# Substitutions in a minibinder against a DUF4390 domain-containing protein

The starting design was an 81-residue minibinder that lay with two helices against a DUF4390 domain-containing protein from Pseudomonadota. All structures and effects on binding described here were computed, and none was measured in an experiment.

Target sequence: MHACSSAEARPETRRAAPRAAGALLLSLLTLAPAGGASFRAELVQARLSGQVLLLGGRLDLALTPQVEDALNNGIPLDFVIDVRLHRRRALLWDDAVDGWTLRRQLRFHALSGQYLLSGEPALPPNRESFASLPEALAQVGSLEEVNLPIEVPVQPDADYHTRVRVALDIEALPPLLRPVAYTSRAWDLNSGWSSWKVER

Starting design: MSPEERARQRARYKRVLAELEGKYASKEAQYNTLEAMYNEAVADGGATEAYITRLRQGMIFVAYFMMYVQMSIDETERALA

Helix 2 supplied most of the interface. Its Gln57, Ile60, Phe61 and Tyr64 covered a hydrophobic target patch formed by Pro174, Leu176, Leu177, Val180 and Trp187. Binder Phe65, Tyr68 and Val69 met the target stretch from Asp69 to Pro76, while the end of the helix reached target His109 and Leu111. From helix 1, Tyr13, Leu20 and Gln30 rested on target Leu111, Ala110 and Leu25, respectively, and Lys23 and Lys27 added polar contacts.

Step 1. Val69Thr, in helix 2, gave a predicted gain and became the baseline, the running best on which further substitutions were made. Valine had rested against target Asn73, whereas threonine had no steady partner. Binder Tyr64 gained a hydrogen bond to the backbone of target Leu176, although the polar contacts of binder Lys23 and Lys27 disappeared. A hydroxyl may suit the polar surroundings of Asn73 better than a methyl group.

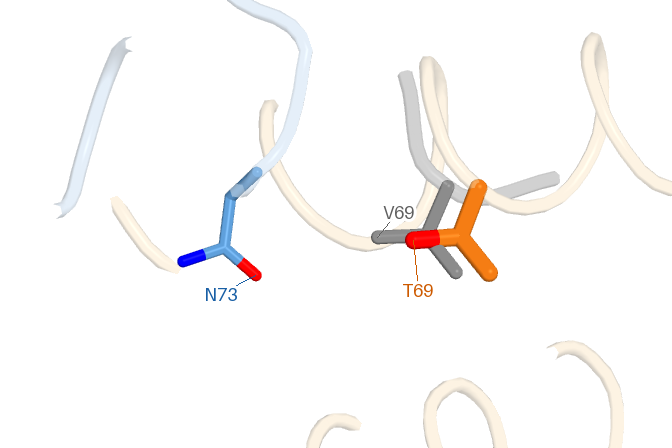
Val69Thr beside target Asn73, with the old side chain in gray, the new one in orange and the target in blue. Only one of the repeated predictions is pictured each time, with dashes for its possible hydrogen bonds; a bond that most other predictions lack is treated as absent in the text.

Step 2. Tyr64Lys, in helix 2, was predicted to impair binding severely. The tyrosine had lain against target Pro174, Leu176 and Leu177, and the variant could not be placed reliably. A charged side chain is probably a poor match for this nonpolar patch.

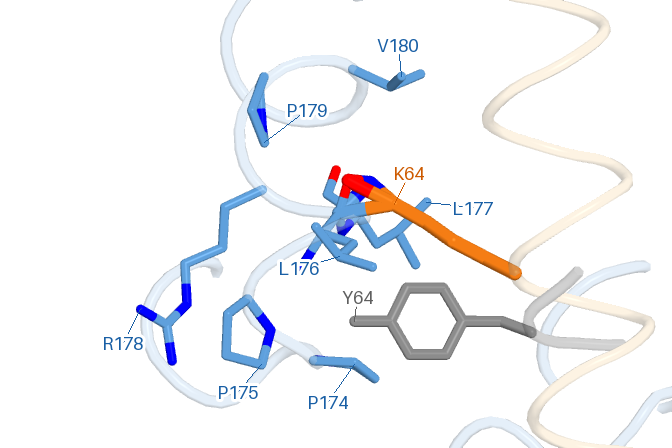
Tyr64Lys with the target segment from Pro174 to Val180.

Step 3. Tyr64Ala ranked lower than the baseline. Alanine reached only target Leu177, giving up Pro174, Leu176 and the backbone hydrogen bond. The milder result than with lysine suggests that removing the ring was costly and introducing a charge more so.

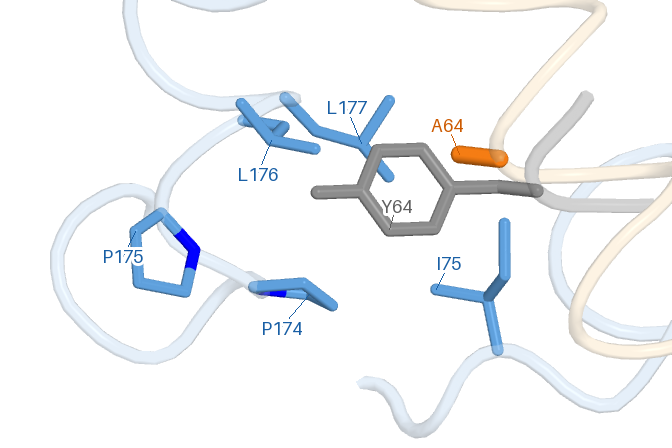
Tyr64Ala with target Ile75, Pro174, Leu176 and Leu177.

Step 4. Thr76Ile, near the end of helix 2, produced a large predicted loss. Both side chains touched target Leu111, so the contacts do not explain the result. The site may have little tolerance for extra bulk or for losing the hydroxyl.

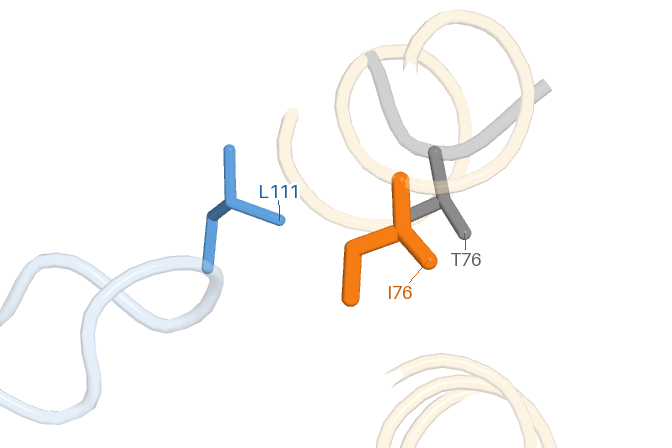
Thr76Ile beside target Leu111.

Step 5. Phe65Gln, in the middle of helix 2, made a much poorer predicted binder. The ring had sat against target Ala70, Asn73 and Ile75, and with glutamine no dependable binding arrangement emerged. A polar amide presumably could not replace that hydrophobic packing.

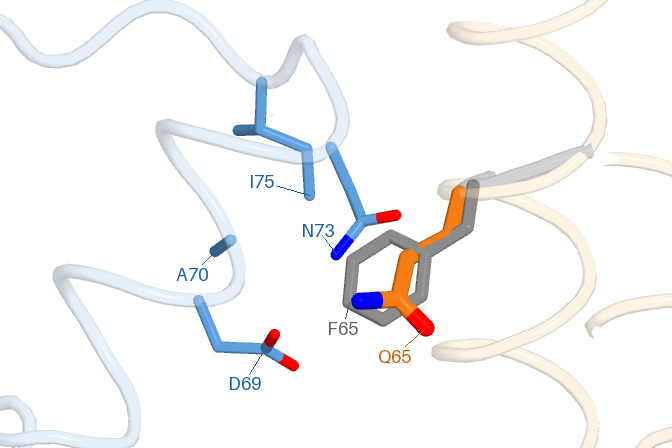
Phe65Gln overlaid on the baseline pose, with target Asp69, Ala70, Asn73 and Ile75.

Step 6. Leu34Lys in helix 1 and Glu75Lys in helix 2 together ranked far lower. Binder Leu34 had lacked a steady partner, but Glu75 had hydrogen-bonded to target His109 and leaned on both His109 and Leu111. The variant's placement was uncertain. Charge reversal beside His109 is a plausible cause, since lysine cannot accept a hydrogen bond as glutamate does, but neither substitution was tried alone.

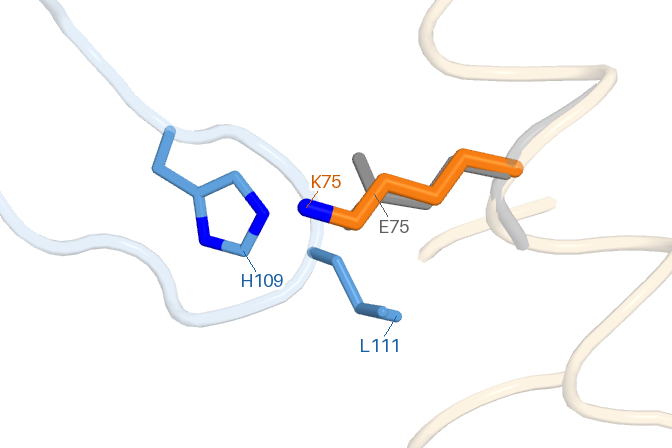
Glu75Lys overlaid on the baseline pose, with target His109 and Leu111.

Step 7. Gln57Met, early in helix 2, was predicted to be harmful. Methionine kept the contact with target Val180 and added Pro179, while binder Tyr64 lost its hydrogen bond to target Leu176. The extra nonpolar contact may not have made up for that bond or for the missing polar group at position 57.

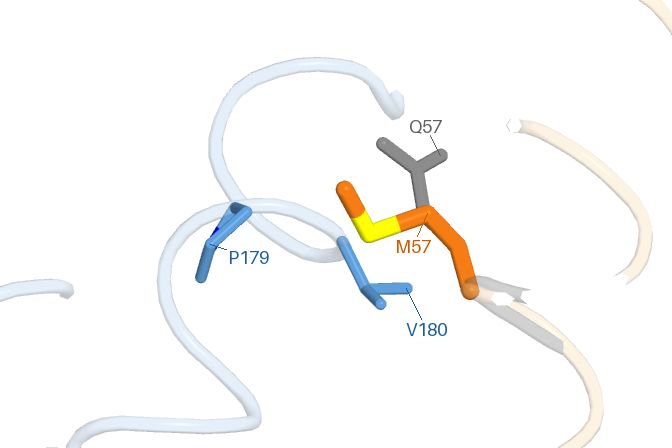
Gln57Met with target Pro179 and Val180, the previous binder overlaid on the new pose.

Step 8. With Tyr13Val in helix 1, the design was a poorer predicted binder. Valine still touched target Leu111, so the contact pattern offers no clear reason. The smaller, beta-branched residue may cover the leucine less fully or suit the helix less well.

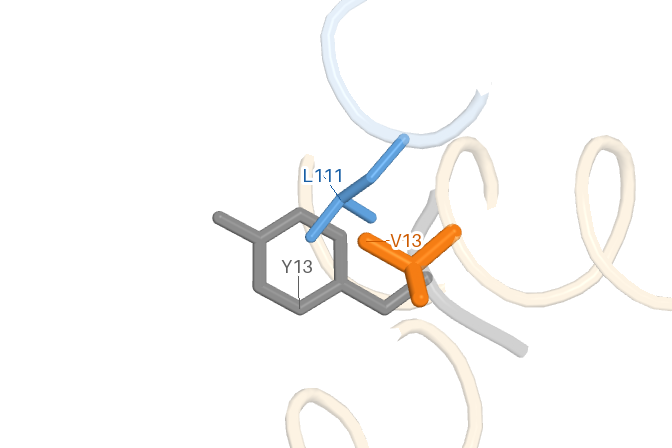
Tyr13Val beside target Leu111.

Step 9. Gln57His was predicted to improve binding and joined Thr69 in the baseline. Histidine lay against target Val180 as glutamine had, and no altered contact accounted for the gain. Its ring may offer a firmer packing surface while retaining the polarity that methionine lacked.

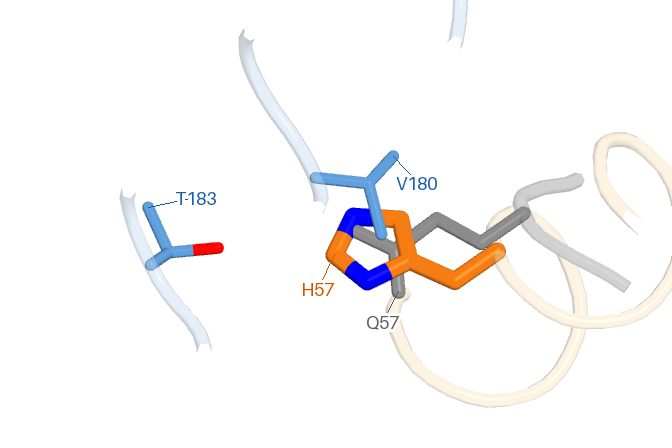
Gln57His with target Val180 and Thr183.

Step 10. Ile60Trp and Thr76Val, both in helix 2, brought a large predicted loss. Isoleucine had spanned target Leu176 and Leu177, but tryptophan met only Leu176, and the hydrogen bond from binder Tyr64 was lost. Binder Val76 stayed on target Leu111. The indole may have been too bulky, and valine removed the same hydroxyl as isoleucine did in step 4, so either could be responsible.

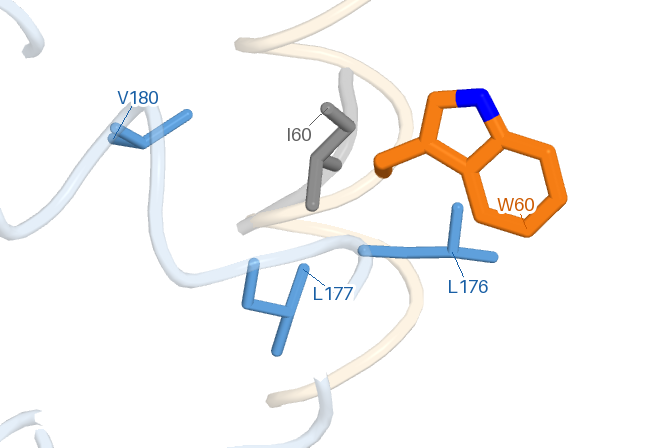
Ile60Trp with target Leu176, Leu177 and Val180.

Step 11. Phe65Met ranked lower. Methionine kept target Ala70 and Asn73 and added Asp69, but no longer reached Ile75. Nearby, binder Ile60 lost target Leu177 and binder Phe61 lost target Val180, which suggests a looser fit across the hydrophobic patch.

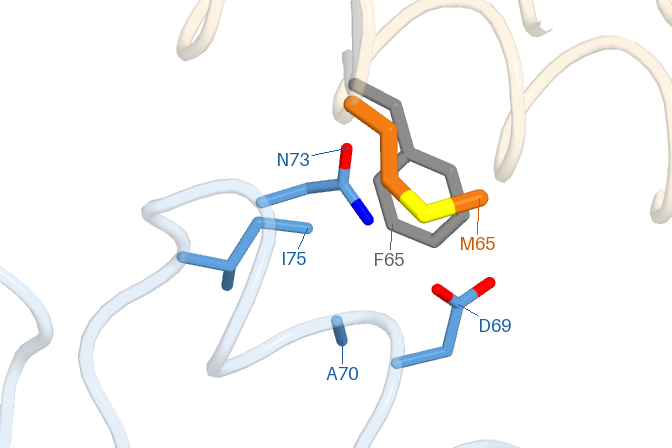
Phe65Met with target Asp69, Ala70, Asn73 and Ile75, the previous binder overlaid on the new pose.

Step 12. Thr69Val, which restored the starting residue, was predicted to be very harmful. Valine touched target Asn73 again, while binder Val16 and Ile60 lost their hold on target Leu111 and Leu177, respectively. As in step 1, the polar residue was favored even though it made no steady contact itself.

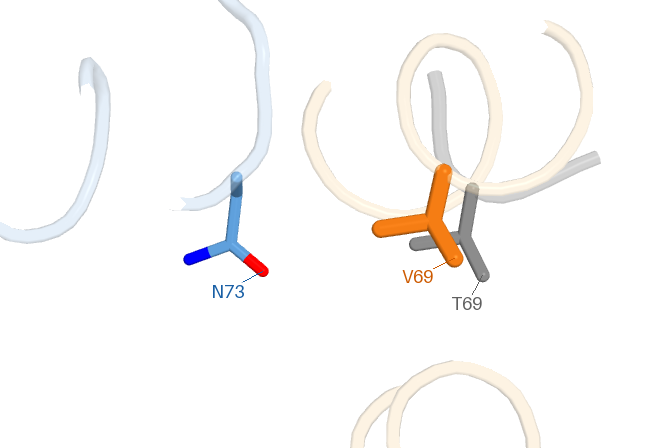
Thr69Val beside target Asn73.

Step 13. Ala36Phe and Glu40Asp, both in helix 1, left predicted binding about the same and were not carried forward. Phenylalanine only grazed target Arg14 and Pro18, where alanine had made no lasting contact. The shorter aspartate gave up glutamate's salt bridge to target Arg19. Either this edge of the interface mattered little or the two effects cancelled.

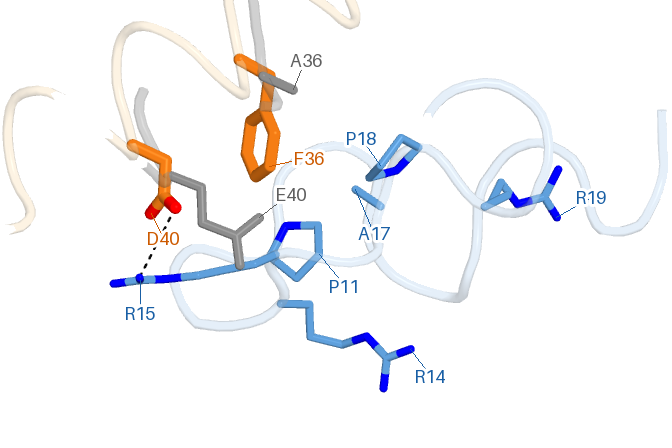
Ala36Phe and Glu40Asp with target residues including Arg14, Pro18 and Arg19.

Step 14. Phe61Leu combined with Phe65Met, a turn apart in helix 2, made a better predicted binder, and both entered the baseline. Leucine kept target Leu177 and exchanged Val180 and Trp187 for Gln66. Methionine now reached target Ile75 as well as Asp69, Ala70 and Asn73. Binder His57 gained a hydrogen bond to target Thr183, binder Ile60 reached target Val180, and binder Lys27 regained its salt bridge to target Asp69. Because Phe65Met alone had ranked lower, the smaller leucine may have let methionine and the helix settle differently. Phe61Leu was not tried alone, so its own share is unknown.

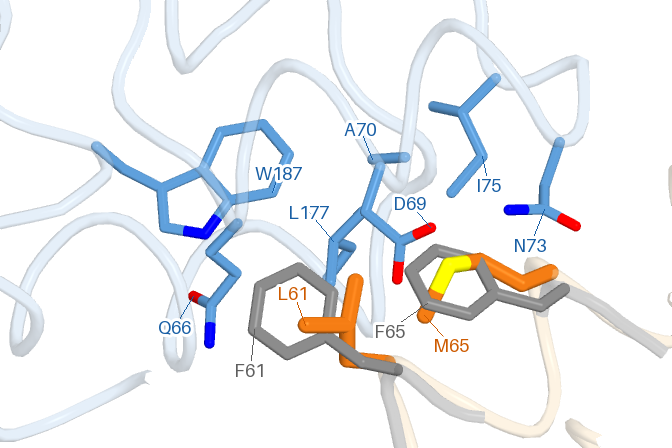
Phe61Leu and Phe65Met with target Gln66, Asp69, Ala70, Asn73, Ile75, Leu177 and Trp187.

Step 15. Tyr68Ile and Ala79Thr, in helix 2, were predicted to impair binding greatly. Isoleucine retained target Gly74 and Ile75 but lost Pro76, and threonine only brushed target Leu111, against which alanine had packed. Binder Tyr64 also lost target Leu176, and binder Met65 lost target Ala70 and Ile75. Removing the ring may have unsettled these neighbors, although the effect of Ala79Thr cannot be separated.

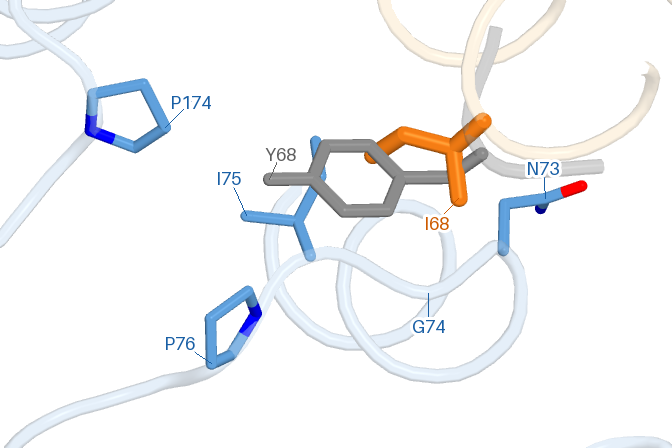
Tyr68Ile with target Asn73, Gly74, Ile75, Pro76 and Pro174.

Step 16. Tyr64Arg ranked far lower. The tyrosine had still covered target Pro174, Leu176 and Leu177, and the arginine variant had no reliable modeled position. As with lysine, a long cationic side chain seemed unable to stand in for the ring.

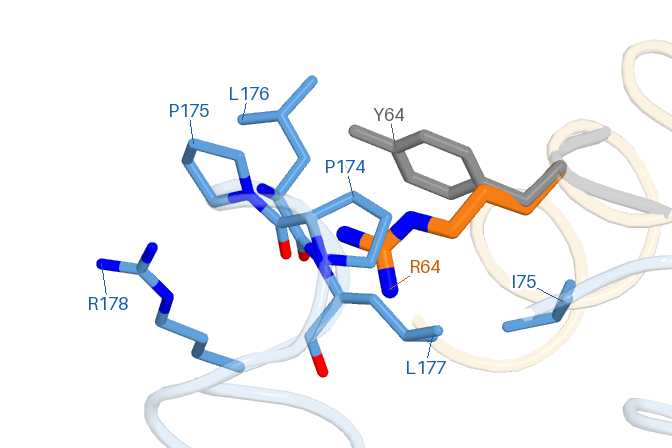
Tyr64Arg overlaid on the baseline pose, with target Ile75 and Pro174 to Arg178.

The best design overall was that of step 14, carrying Gln57His, Phe61Leu, Phe65Met and Val69Thr. It was a far better predicted binder than the start, and its interface was modeled with confidence.

Final design: MSPEERARQRARYKRVLAELEGKYASKEAQYNTLEAMYNEAVADGGATEAYITRLRHGMILVAYMMMYTQMSIDETERALA

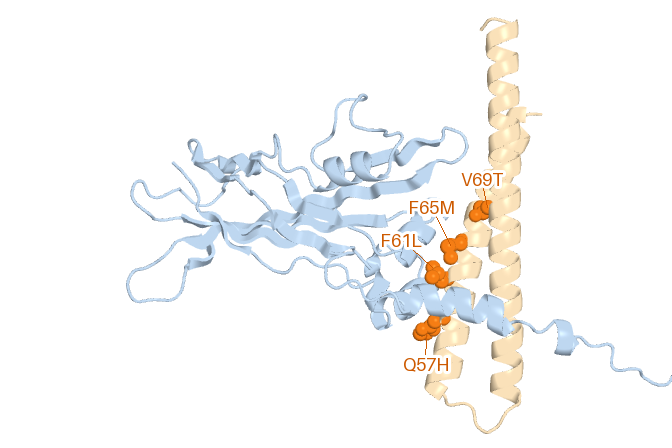
The final complex, with the target in pale blue, the binder in pale orange and the side chains that differ from the start as orange spheres.

For this target, the predictions favored a helix with a mostly hydrophobic face spanning the Pro174 to Val180 patch and the Asp69 to Pro76 stretch. At its center, binder Tyr64 was preferred over every replacement tried, with Ile60 and Tyr68 packing alongside. Binder positions 61 and 65 did best as a leucine and methionine pair, although phenylalanine was better at 65 while Phe61 remained. Polar residues were favored around this core, namely histidine at 57 and threonine at 69 and 76. Binder Tyr13, Glu75, Thr76 and Ala79 held the target's His109 and Leu111 region.

The predictions disfavored a positive charge or a very small residue at binder position 64, glutamine at 65, valine at 13, and the nonpolar replacements tried at 57, 69 and 76. Evidence against Trp60, Ile68, Lys75 and Thr79 came only from paired substitutions. Added contacts alone were a poor guide, since the salt bridge from binder Lys27 to target Asp69 appeared in both higher- and lower-ranked variants.